# Substitutions in a minibinder against CitR

The starting design was a 63-residue minibinder modelled against CitR, an HTH-type transcriptional regulator from Bacilli. No binding measurements enter this account; every structure and outcome is a prediction.

Target sequence: MDIKWLKTFVVAAGFENFRKASEELYLTQPAISKHIKRLEEHLQIDLFERSGKKVILTDAGHHFLPFAEELILSYEEGMERFDSWKQGYHRKLTIAAAPQIASSFLPPLLRTFMDENDDIEVLINVVNSFEIGDEVNTGRAELGLTRVIPIQTNLNAEAVHNEPVILVGTNVEGKINSIKESQVLSDYRLITNNHPDYWDTLLKDVKKHYPNVRTMAVNQIEVTKKFIENGLGVSYLPVSMVKDEIEANNLIEIKPEKIAAPNSETYVLTKIETEEARSFIAFLKESL

Starting design: MLSEAERFARIYARFFLEAFRRGRARGRSRLIIEILSPGLLSTAELDFRPGSIEISISVRRRR

The two are predicted to dock like this:
């Protein structure tokens, strides 16, 4: 039995029209009919019947369809694993990560981890923080890195990184004494909504102490950083998101006065720990 | 404007190029970054070998 026959069957079943199936598969209609005929001969039963000018699934066709779909999925997964093995990647780790984590502290950590762990394939699924729990719960990822505790109560959630949130602004040329919280929040717009957790509480506290503060919601971190660098605003960001820019003197930390800025927590989510996931989690705990 | 896959590829390549300049890369490893959005799957693939990094970027339609 050829996997091409199963693929042809599933597509043809979806359209119930061999011409449409031929267009989707880039095959001729005779090739479609041949694949179906060979599959039916192998199974010793008809999967389609002719009803007027239409080709219609038989009862057997309806029953076989979910089995054909499962076989195709299993075949594709097996071939992917074998192709990775042929290329020298004998170990696999799948991580679901929030965009801010995937672009901040994860890159240098993965570099070090992969230096120490040869022949590994790492897959990072970059998804919204609120979707990480689902990625882990369904098994699409072995572990999740998120700043939000998941709603799925059957997942293990462990805090592995805690970092301060700091107020950052542009590096003011030669003008010392302009880095005070009160002056900055008076002179610049506060850029908000760039973190999934702390802005509701933080903004209420800021408005309580600085009722005339003007705000701007920008949920894209790279745009936020560019706005700050160009003097268009300031923001409260986790240190890991701005570490490079501060070291390069593009951004500076504004000294706190009245606002008790929060910490940002990072959680590792798991359901069933594989060997690779356990190794990575141990590495994270040592490195953070 | 760069795609998200290109942006992540640049970020990750920066850190891995430092390791290669110091001669630390010994085996073969691969990093695949997938960004899931409605109707699209954007992928950056970084293949690390002794002395080289190969980068490819693709976008595919998905259901």
């Amino acid at each position: 039995m050829d996997i091409k026959w199963l693929k042809t069957f599933v597509v043809a079943a979806g359209f119930e029209n061999f011409r449409k199936a031929s267009e989707e598969l880039y095959l001729t209609q005779p090739a479609i009919s041949k694949h179906i005929k060979r599959l039916e001969e192998h199974l010793q039963i008809d999967l389609f019947e002719r009803s007027g000018k239409k080709v219609i699934l038989t009862d057997a066709g309806h029953h076989f369809l979910p089995f054909a779909e499962e076989l195709i999925l299993s075949y594709e997964e097996g071939m992917e694993r074998f192709d990775s093995w042929k290329q020298g990647y004998h170990r696999k780790l799948t991580i679901a990560a929030a965009p801010q984590i995937a672009s901040s502290f994860l890159p240098p950590l993965l570099r070090t981890f992969m230096d120490e762990n040869d022949d590994i394939e790492v897959l990072i699924n970059v998804v919204n923080s609120f979707e990480i729990g689902d990625e882990v719960n369904t098994g699409r990822a072995e572990l999740g890195l998120t700043r939000v505790i998941p709603i799925q109560t059957n997942l293990n959630a462990e805090a592995v990184h805690n970092e301060p949130v700091i107020l950052v602004g542009t590096n003011v040329e030669g003008k010392i004494n302009s880095i005070k919280e009160s002056q900055v929040l008076s002179d610049y717009r506060l850029i908000t909504n760039n973190h999934p957790d702390y802005w509701d509480t933080l903004l209420k506290d800021v408005k309580k102490h600085y009722p005339n503060v003007r705000t701007m919601a920008v949920n894209q971190i790279e745009v936020t950083k560019k706005f700050i660098e160009n003097g268009l605003g300031v923001s409260y960001l986790p240190v890991s998101m701005v570490k490079d820019e501060i070291e390069a003197n593009n951004l500076i930390e504004i000294k706190p006065e009245k606002i008790a800025a929060p910490n940002s927590e990072t959680y590792v989510l798991t359901k069933i720990e594989t060997e690779e996931a356990r190794s990575f989690i141990a590495f994270l705990k040592e490195s953070l | 404007m760069l795609s998200e896959a290109e942006r992540f590829a640049r970020i990750y390549a920066r850190f891995f190029l430092e390791a290669f300049r110091r001669g630390r890369a010994r085996g073969r490893s691969r990093l695949i970054i997938e960004i899931l959005s409605p109707g699209l799957l954007s992928t950056a693939e970084l293949d690390f070998r002794p002395g080289s990094i190969e980068i490819s970027i693709s976008v595919r339609r998905r259901r």

The binder's first helix laid F8, I11, Y12 and F15 against the target surface around A102, S103 and P107. Its first strand paired with the target strand from I120 to V126, backbone to backbone, while R28 in the preceding loop lay against the target's Y89.

Each variant was built on, and compared with, the best design so far, called the baseline. Throughout, residues numbered up to 63 belong to the binder, and all higher numbers to the target.

## F8I/I11Y/R28H

My prediction is that F8I/I11Y/R28H greatly weakened binding. The F8 ring had rested against the target's A102, S103 and V126, whereas the smaller isoleucine only grazed V126. H28 lost arginine's hydrogen bonds to the Q87 and D119 backbones, and salt bridges from R14 and R24 also disappeared. Y11 kept isoleucine's partners, so the damage more likely came from positions 8 and 28. The starting design remained the baseline.

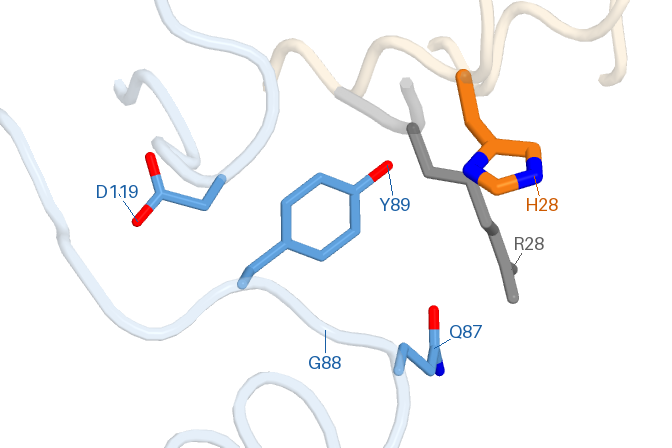
R28H near the target's Q87, G88, Y89 and D119, with the old side chain gray, the new one orange and target residues blue. Only one of the repeated predictions is pictured each time, with dashes for its possible hydrogen bonds; the discussion ignores those that don't recur across predictions.

## R7F/Y12V/R28L

R7F/Y12V/R28L was evaluated for its predicted effect on binding, and the call was strongly unfavorable. The variant could not be placed reliably, so only the old contacts offer clues. R7 had formed a salt bridge with the target's E222, Y12 had hydrogen-bonded to the A102 backbone, and R28 to that of Q87. None of the hydrophobic replacements could supply those side-chain bonds, and the set was dropped.

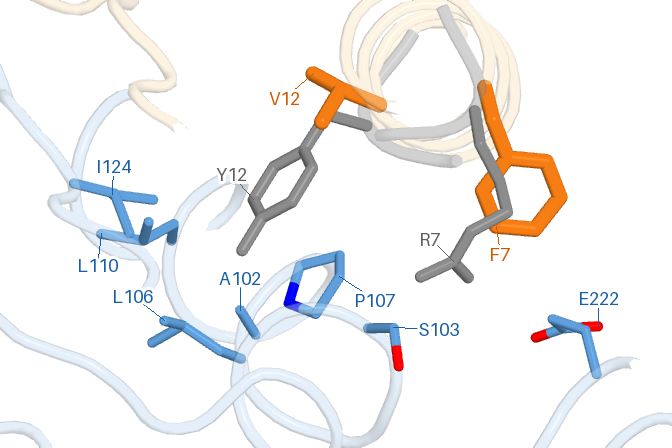
Y12V and R7F laid onto the earlier design's pose, with target residues including A102, P107, I124 and E222.

## F20Q/E34Q/F48R

Computed for F20Q/E34Q/F48R: tighter binding to the target. On the binder's second strand, F48 had made no lasting contact, but arginine formed a salt bridge with the target's D115. Q34 preserved glutamate's contact with L123 and its backbone pairing, and position 20 stayed off the interface.

Elsewhere, S29 gained a backbone hydrogen bond to Y89, R7 and R24 lost their salt bridges, and E45 came near the like-charged E80. The new charge pair is a plausible reason for the gain, although its effect was not isolated. This variant became the baseline.

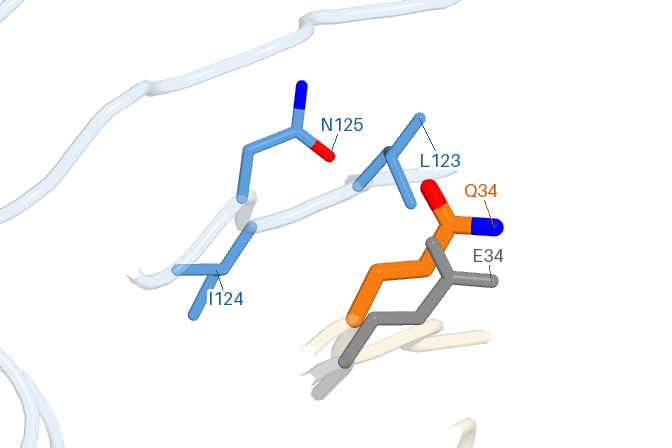
E34Q beside the target's L123, I124 and N125.

## F15I/S29A/L31I

My expectation is that F15I/S29A/L31I weakened binding. L31, on the pairing strand, had nestled among the target's L110, M114, V122 and I124. Isoleucine, which branches closer to the backbone, reached only M114 and I124. I15 added R111 to phenylalanine's contacts with P107 and P108, and A29 traded the Y89 bond for contact with M114. Poorer filling around position 31 may have outweighed those additions, and the variant was not kept.

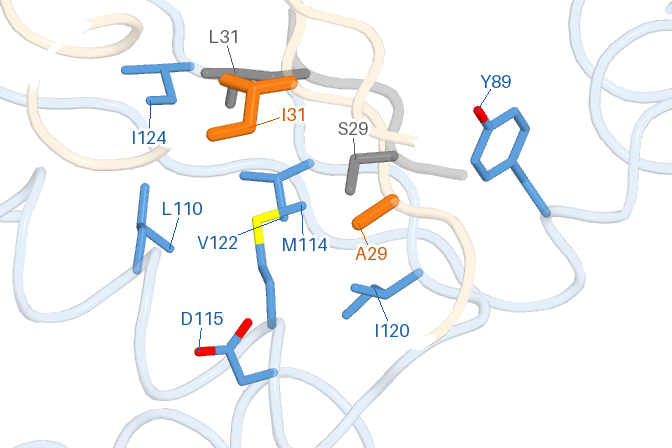
L31I and S29A with target residues including Y89, L110, M114, V122 and I124.

## F8W/I33W/R60M

For F8W/I33W/R60M, the predicted effect on binding was strongly unfavorable, and no dependable binding mode emerged. In the baseline, F8 fitted among the target's P99, A102, S103 and V126, I33 skimmed I124 and V126, and R60 touched L73. Two bulky tryptophans may have crowded the same region, but without a trustworthy structure that remains conjecture. The baseline stood.

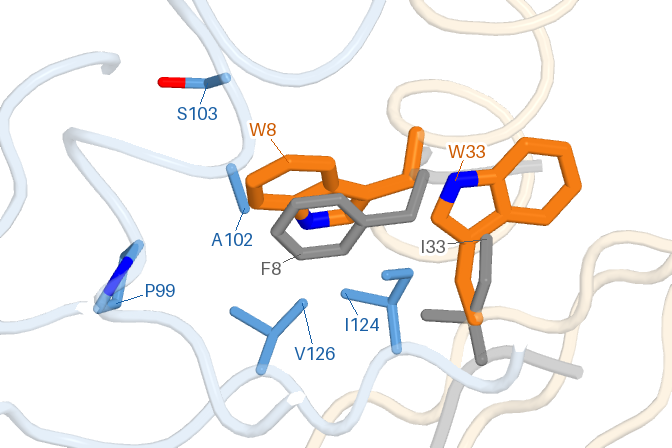
F8W and I33W with the target's P99, A102, S103, I124 and V126.

## F15I/S29A/Q34R

Computed for F15I/S29A/Q34R: much weaker binding to the target. I15 again reached R111, and A29 left Y89 for M114 and D118. R34 retained glutamine's contact with L123 and its backbone bonds to I124 and V126. A positive charge may suit that position poorly, but the contacts do not explain so large a drop. The variant was set aside.

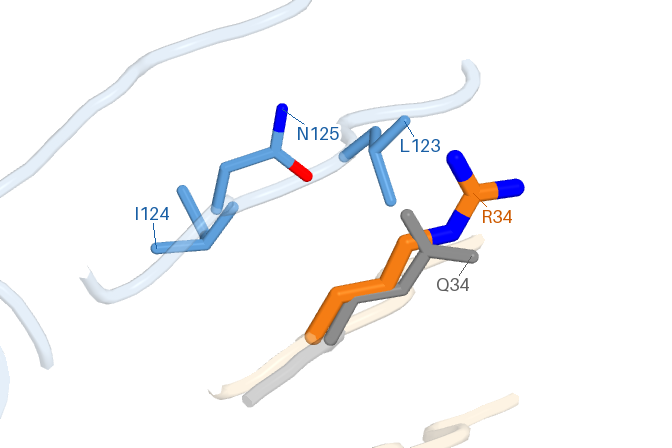
Q34R beside the target's L123, I124 and N125.

## F15I/R28K/S29A

My prediction is that F15I/R28K/S29A strengthened binding. In the baseline, R28 had simply leaned on the target's Y89. Lysine lay along G88, Y89 and D118, forming a salt bridge with D118 and a hydrogen bond to its backbone. A29 kept the backbone bond to Y89, and I15 added R111.

Because F15I/S29A had also appeared in two poorer variants, lysine's grip on the acidic loop is the likeliest source of the gain, though it was never tested alone. All three substitutions entered the baseline.

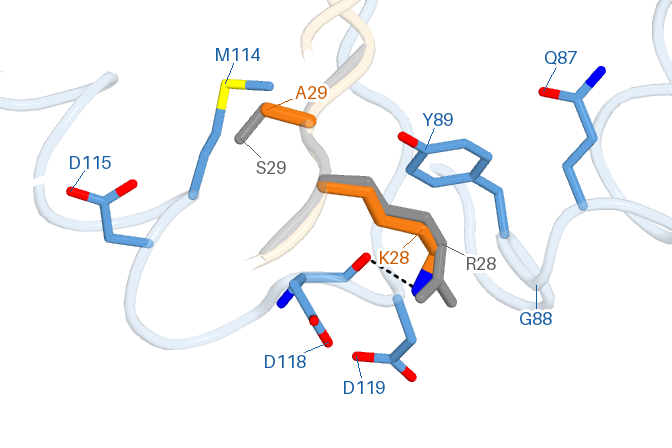
R28K and S29A with target residues including G88, Y89, M114 and D118.

## I32V/I33W/R48H

I32V/I33W/R48H was assessed for its predicted effect on binding, and the call was strongly unfavorable. The shorter V32 preserved strand pairing but lost contact with the target's E121. H48, shorter than arginine and mostly uncharged, gave up the D115 salt bridge. W33 pressed more closely against I124 than isoleucine had, apparently without compensating. None was carried forward.

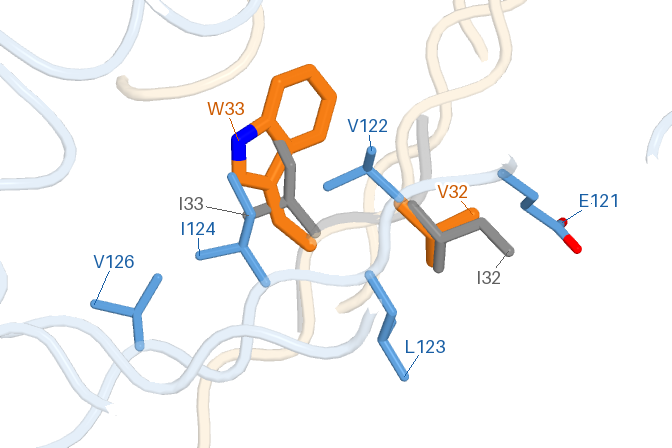
I32V and I33W along the target's E121, V122, L123, I124 and V126.

## Y12F/R24G/L31I

Computed for Y12F/R24G/L31I: much weaker binding, with no reliable placement on the target. Phenylalanine lacks the hydroxyl that could bond Y12 to the target's A102 backbone, and isoleucine altered the side chain seated against M114, V122 and I124. R24 had only brushed D115, though glycine might have loosened its loop. The causes could not be separated, and the baseline was retained.

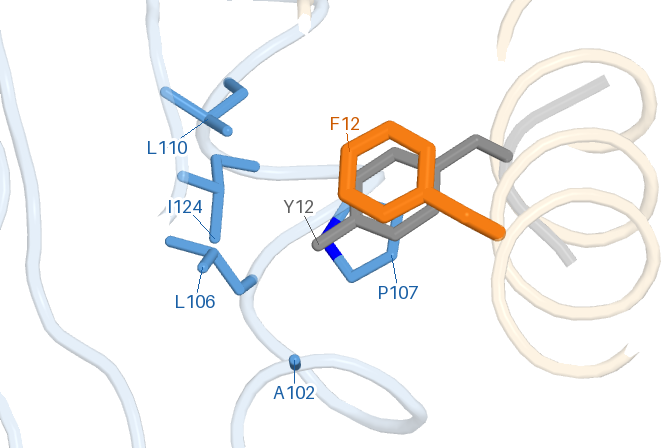
Y12F with the target's A102, L106, P107, L110 and I124.

## Y12F/L31I/L40F

My expectation is that Y12F/L31I/L40F weakened binding. F12 still touched the target's P107 and I124 and added L110, but lost both the hydrogen bond and the contact with A102. I31 again fell short of V122, while position 40 stayed clear of the target with either side chain. The result suggests that an aromatic ring alone did not replace tyrosine, although L31I may share the blame. The variant was dropped.

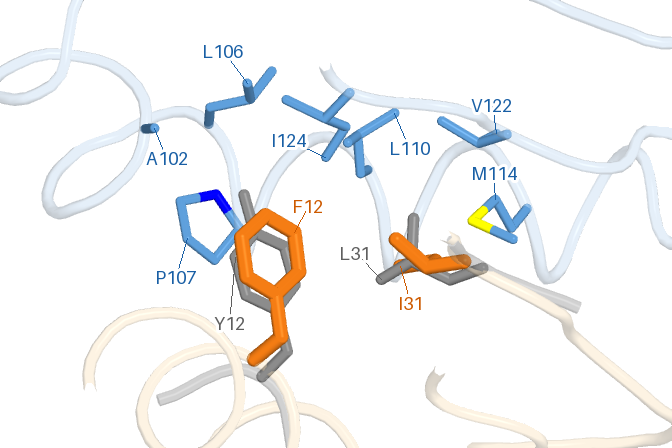
Y12F and L31I with target residues including A102, P107, L110, M114, V122 and I124.

## I11R/R24G/L31I

For I11R/R24G/L31I, the predicted call on binding was strongly unfavorable. R11 exchanged isoleucine's nonpolar contacts with the target's S103 and P107 for hydrogen bonds to the S103 and S104 backbones and a salt bridge with D244. G24 had no lasting contact, I31 lost V122, and R30 lost its backbone bond to Y89. New polar bonds must repay the cost of shedding water, and these apparently could not offset the lost packing. The baseline was unchanged.

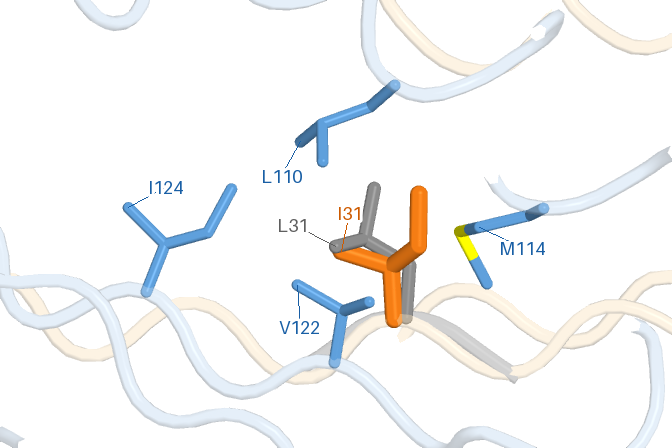
L31I with the target's L110, M114, V122 and I124.

## F8L/A19Q/Q34H

Computed for F8L/A19Q/Q34H: much weaker binding to the target. L8 kept A102 and S103 but no longer reached P99 or V126. Q19 added a hydrogen bond to D115 while retaining alanine's contact with R111, and H34 reproduced glutamine's contacts. Elsewhere, Y12 shifted from I124 to L110, and K28 lost its bond to the D118 backbone. As with isoleucine earlier, a smaller side chain at position 8 seemed to underfill its site. The set was not adopted.

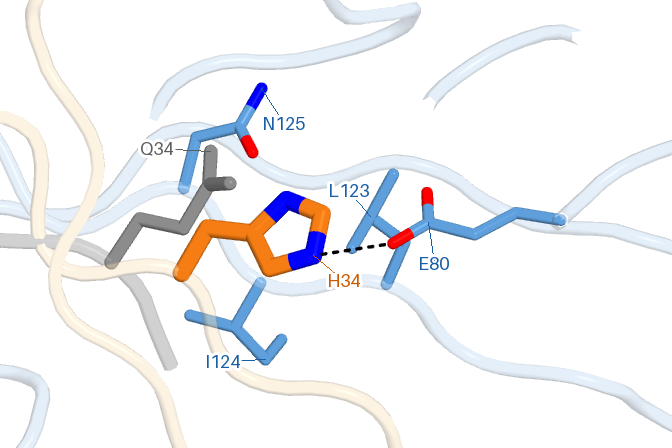
Q34H with the target's E80, L123, I124 and N125.

## I11L/I15D/L31I

My prediction is that I11L/I15D/L31I sharply weakened binding. L11 kept the same partners, but D15 lost the target's P108 and set a charge against P107, a probable cost even with R111 nearby. I31 retained only M114. K28 also exchanged its bonds with D118 for bonds to the Q87 and D119 backbones. The baseline stayed in place.

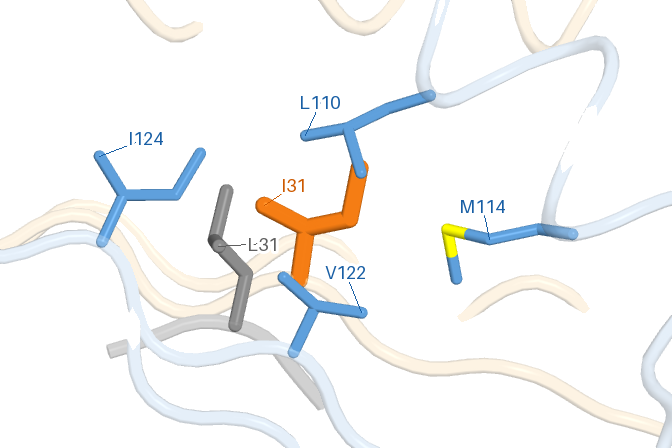
L31I with the target's L110, M114, V122 and I124.

## Y12A/K28R/D47T

Y12A/K28R/D47T was evaluated for its predicted effect on binding, and the call was strongly unfavorable. No trustworthy pose was found. Alanine removed the ring that had spanned the target's A102, P107 and I124, along with its hydroxyl. This seems the most serious loss, since arginine at 28 had been accommodated in earlier baselines and D47 only grazed Q87 and Y89. The variant was discarded.

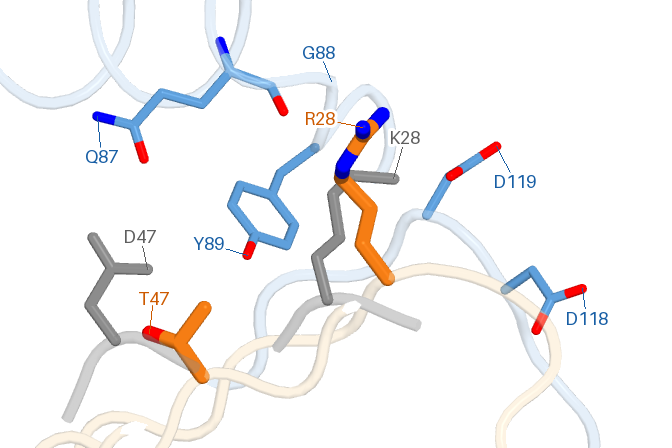
K28R and D47T with the target's Q87, G88, Y89, D118 and D119.

## K28D/Q34K/L36K

Computed for K28D/Q34K/L36K: much weaker binding to the target. D28 replaced lysine's salt bridge with a negative charge that made only glancing contact with the acidic D118 and D119. K34 gained a salt bridge with E80. K36 gained one with E135 and extended the strand pairing, but approached the like-charged R140. R30 and R49 also lost hydrogen bonds. The new charge pairs apparently could not make up for the disrupted loop, and the baseline held.

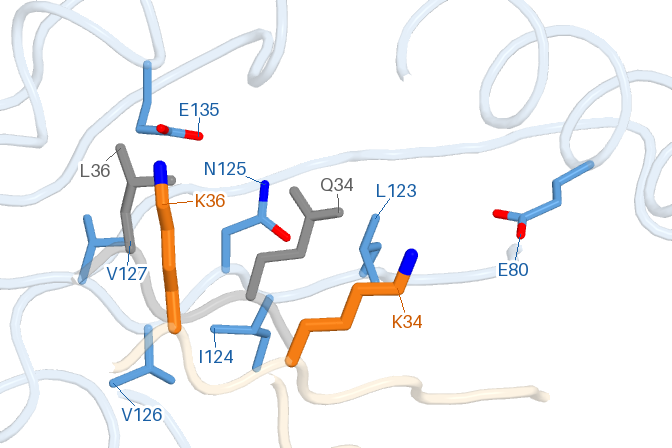
Q34K and L36K with target residues including E80, L123, V126, V127 and E135.

## K28F/L31I/L36Y

My expectation is that K28F/L31I/L36Y greatly weakened binding. F28 rested against the target's Y89 but could not reproduce lysine's bonds to D118, and I31 once more lost V122. Where L36 had only skimmed V126, tyrosine bonded to it through the backbone and touched N125 and V127. Those gains at the strand's end seemed too small to cover the losses, and the variant was not kept.

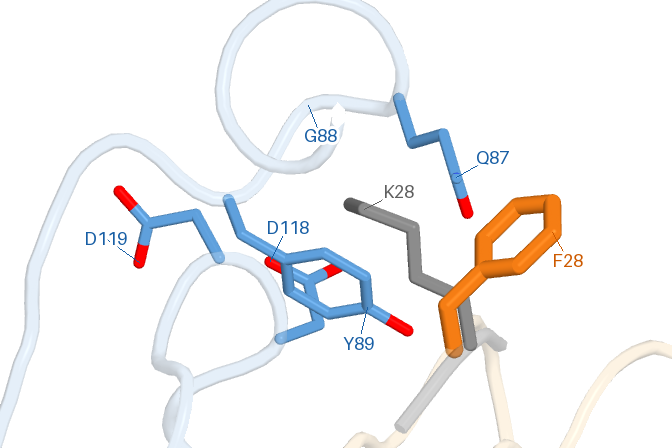
K28F with the target's Q87, G88, Y89, D118 and D119.

## The final design

The best design overall combined F20Q/E34Q/F48R with F15I/R28K/S29A. It was predicted to bind much better than the starting design, and its interface was modelled with confidence.

Final design: MLSEAERFARIYARIFLEAQRRGRARGKARLIIQILSPGLLSTAELDRRPGSIEISISVRRRR

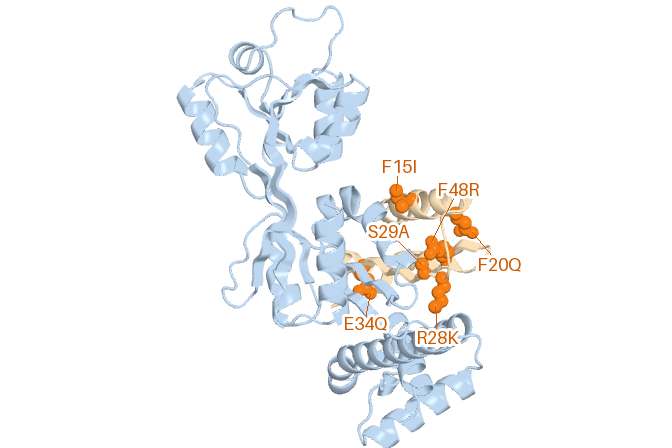
The whole final complex, with the target pale blue, the binder pale orange and side chains that differ from the start as orange spheres.

## What CitR wants from a binder

The predictions favor a hydrophobic helix face beside a strand that pairs with the target's V122 to V126. On the helix, they favor phenylalanine at 8 to span P99 to V126, tyrosine at 12 to reach the A102 backbone, and nonpolar side chains such as isoleucine at 11 and 15 against P107. On the strand, they favor leucine at 31 against M114, V122 and I124, isoleucine at 32, and neutral glutamine at 34. At the rim, they favor positive charges matched to target acids: lysine at 28 for D118 and arginine at 48 for D115.

The predictions argue against resizing F8, replacing Y12, putting charges at 11 or 15, and placing tryptophan at 33 or an acid at 28. Every variant carrying L31I also fared worse. Since substitutions always came in groups, these preferences remain inferences, but added contacts repeatedly failed to rescue variants that had disturbed the hydrophobic contacts or the hold on D118.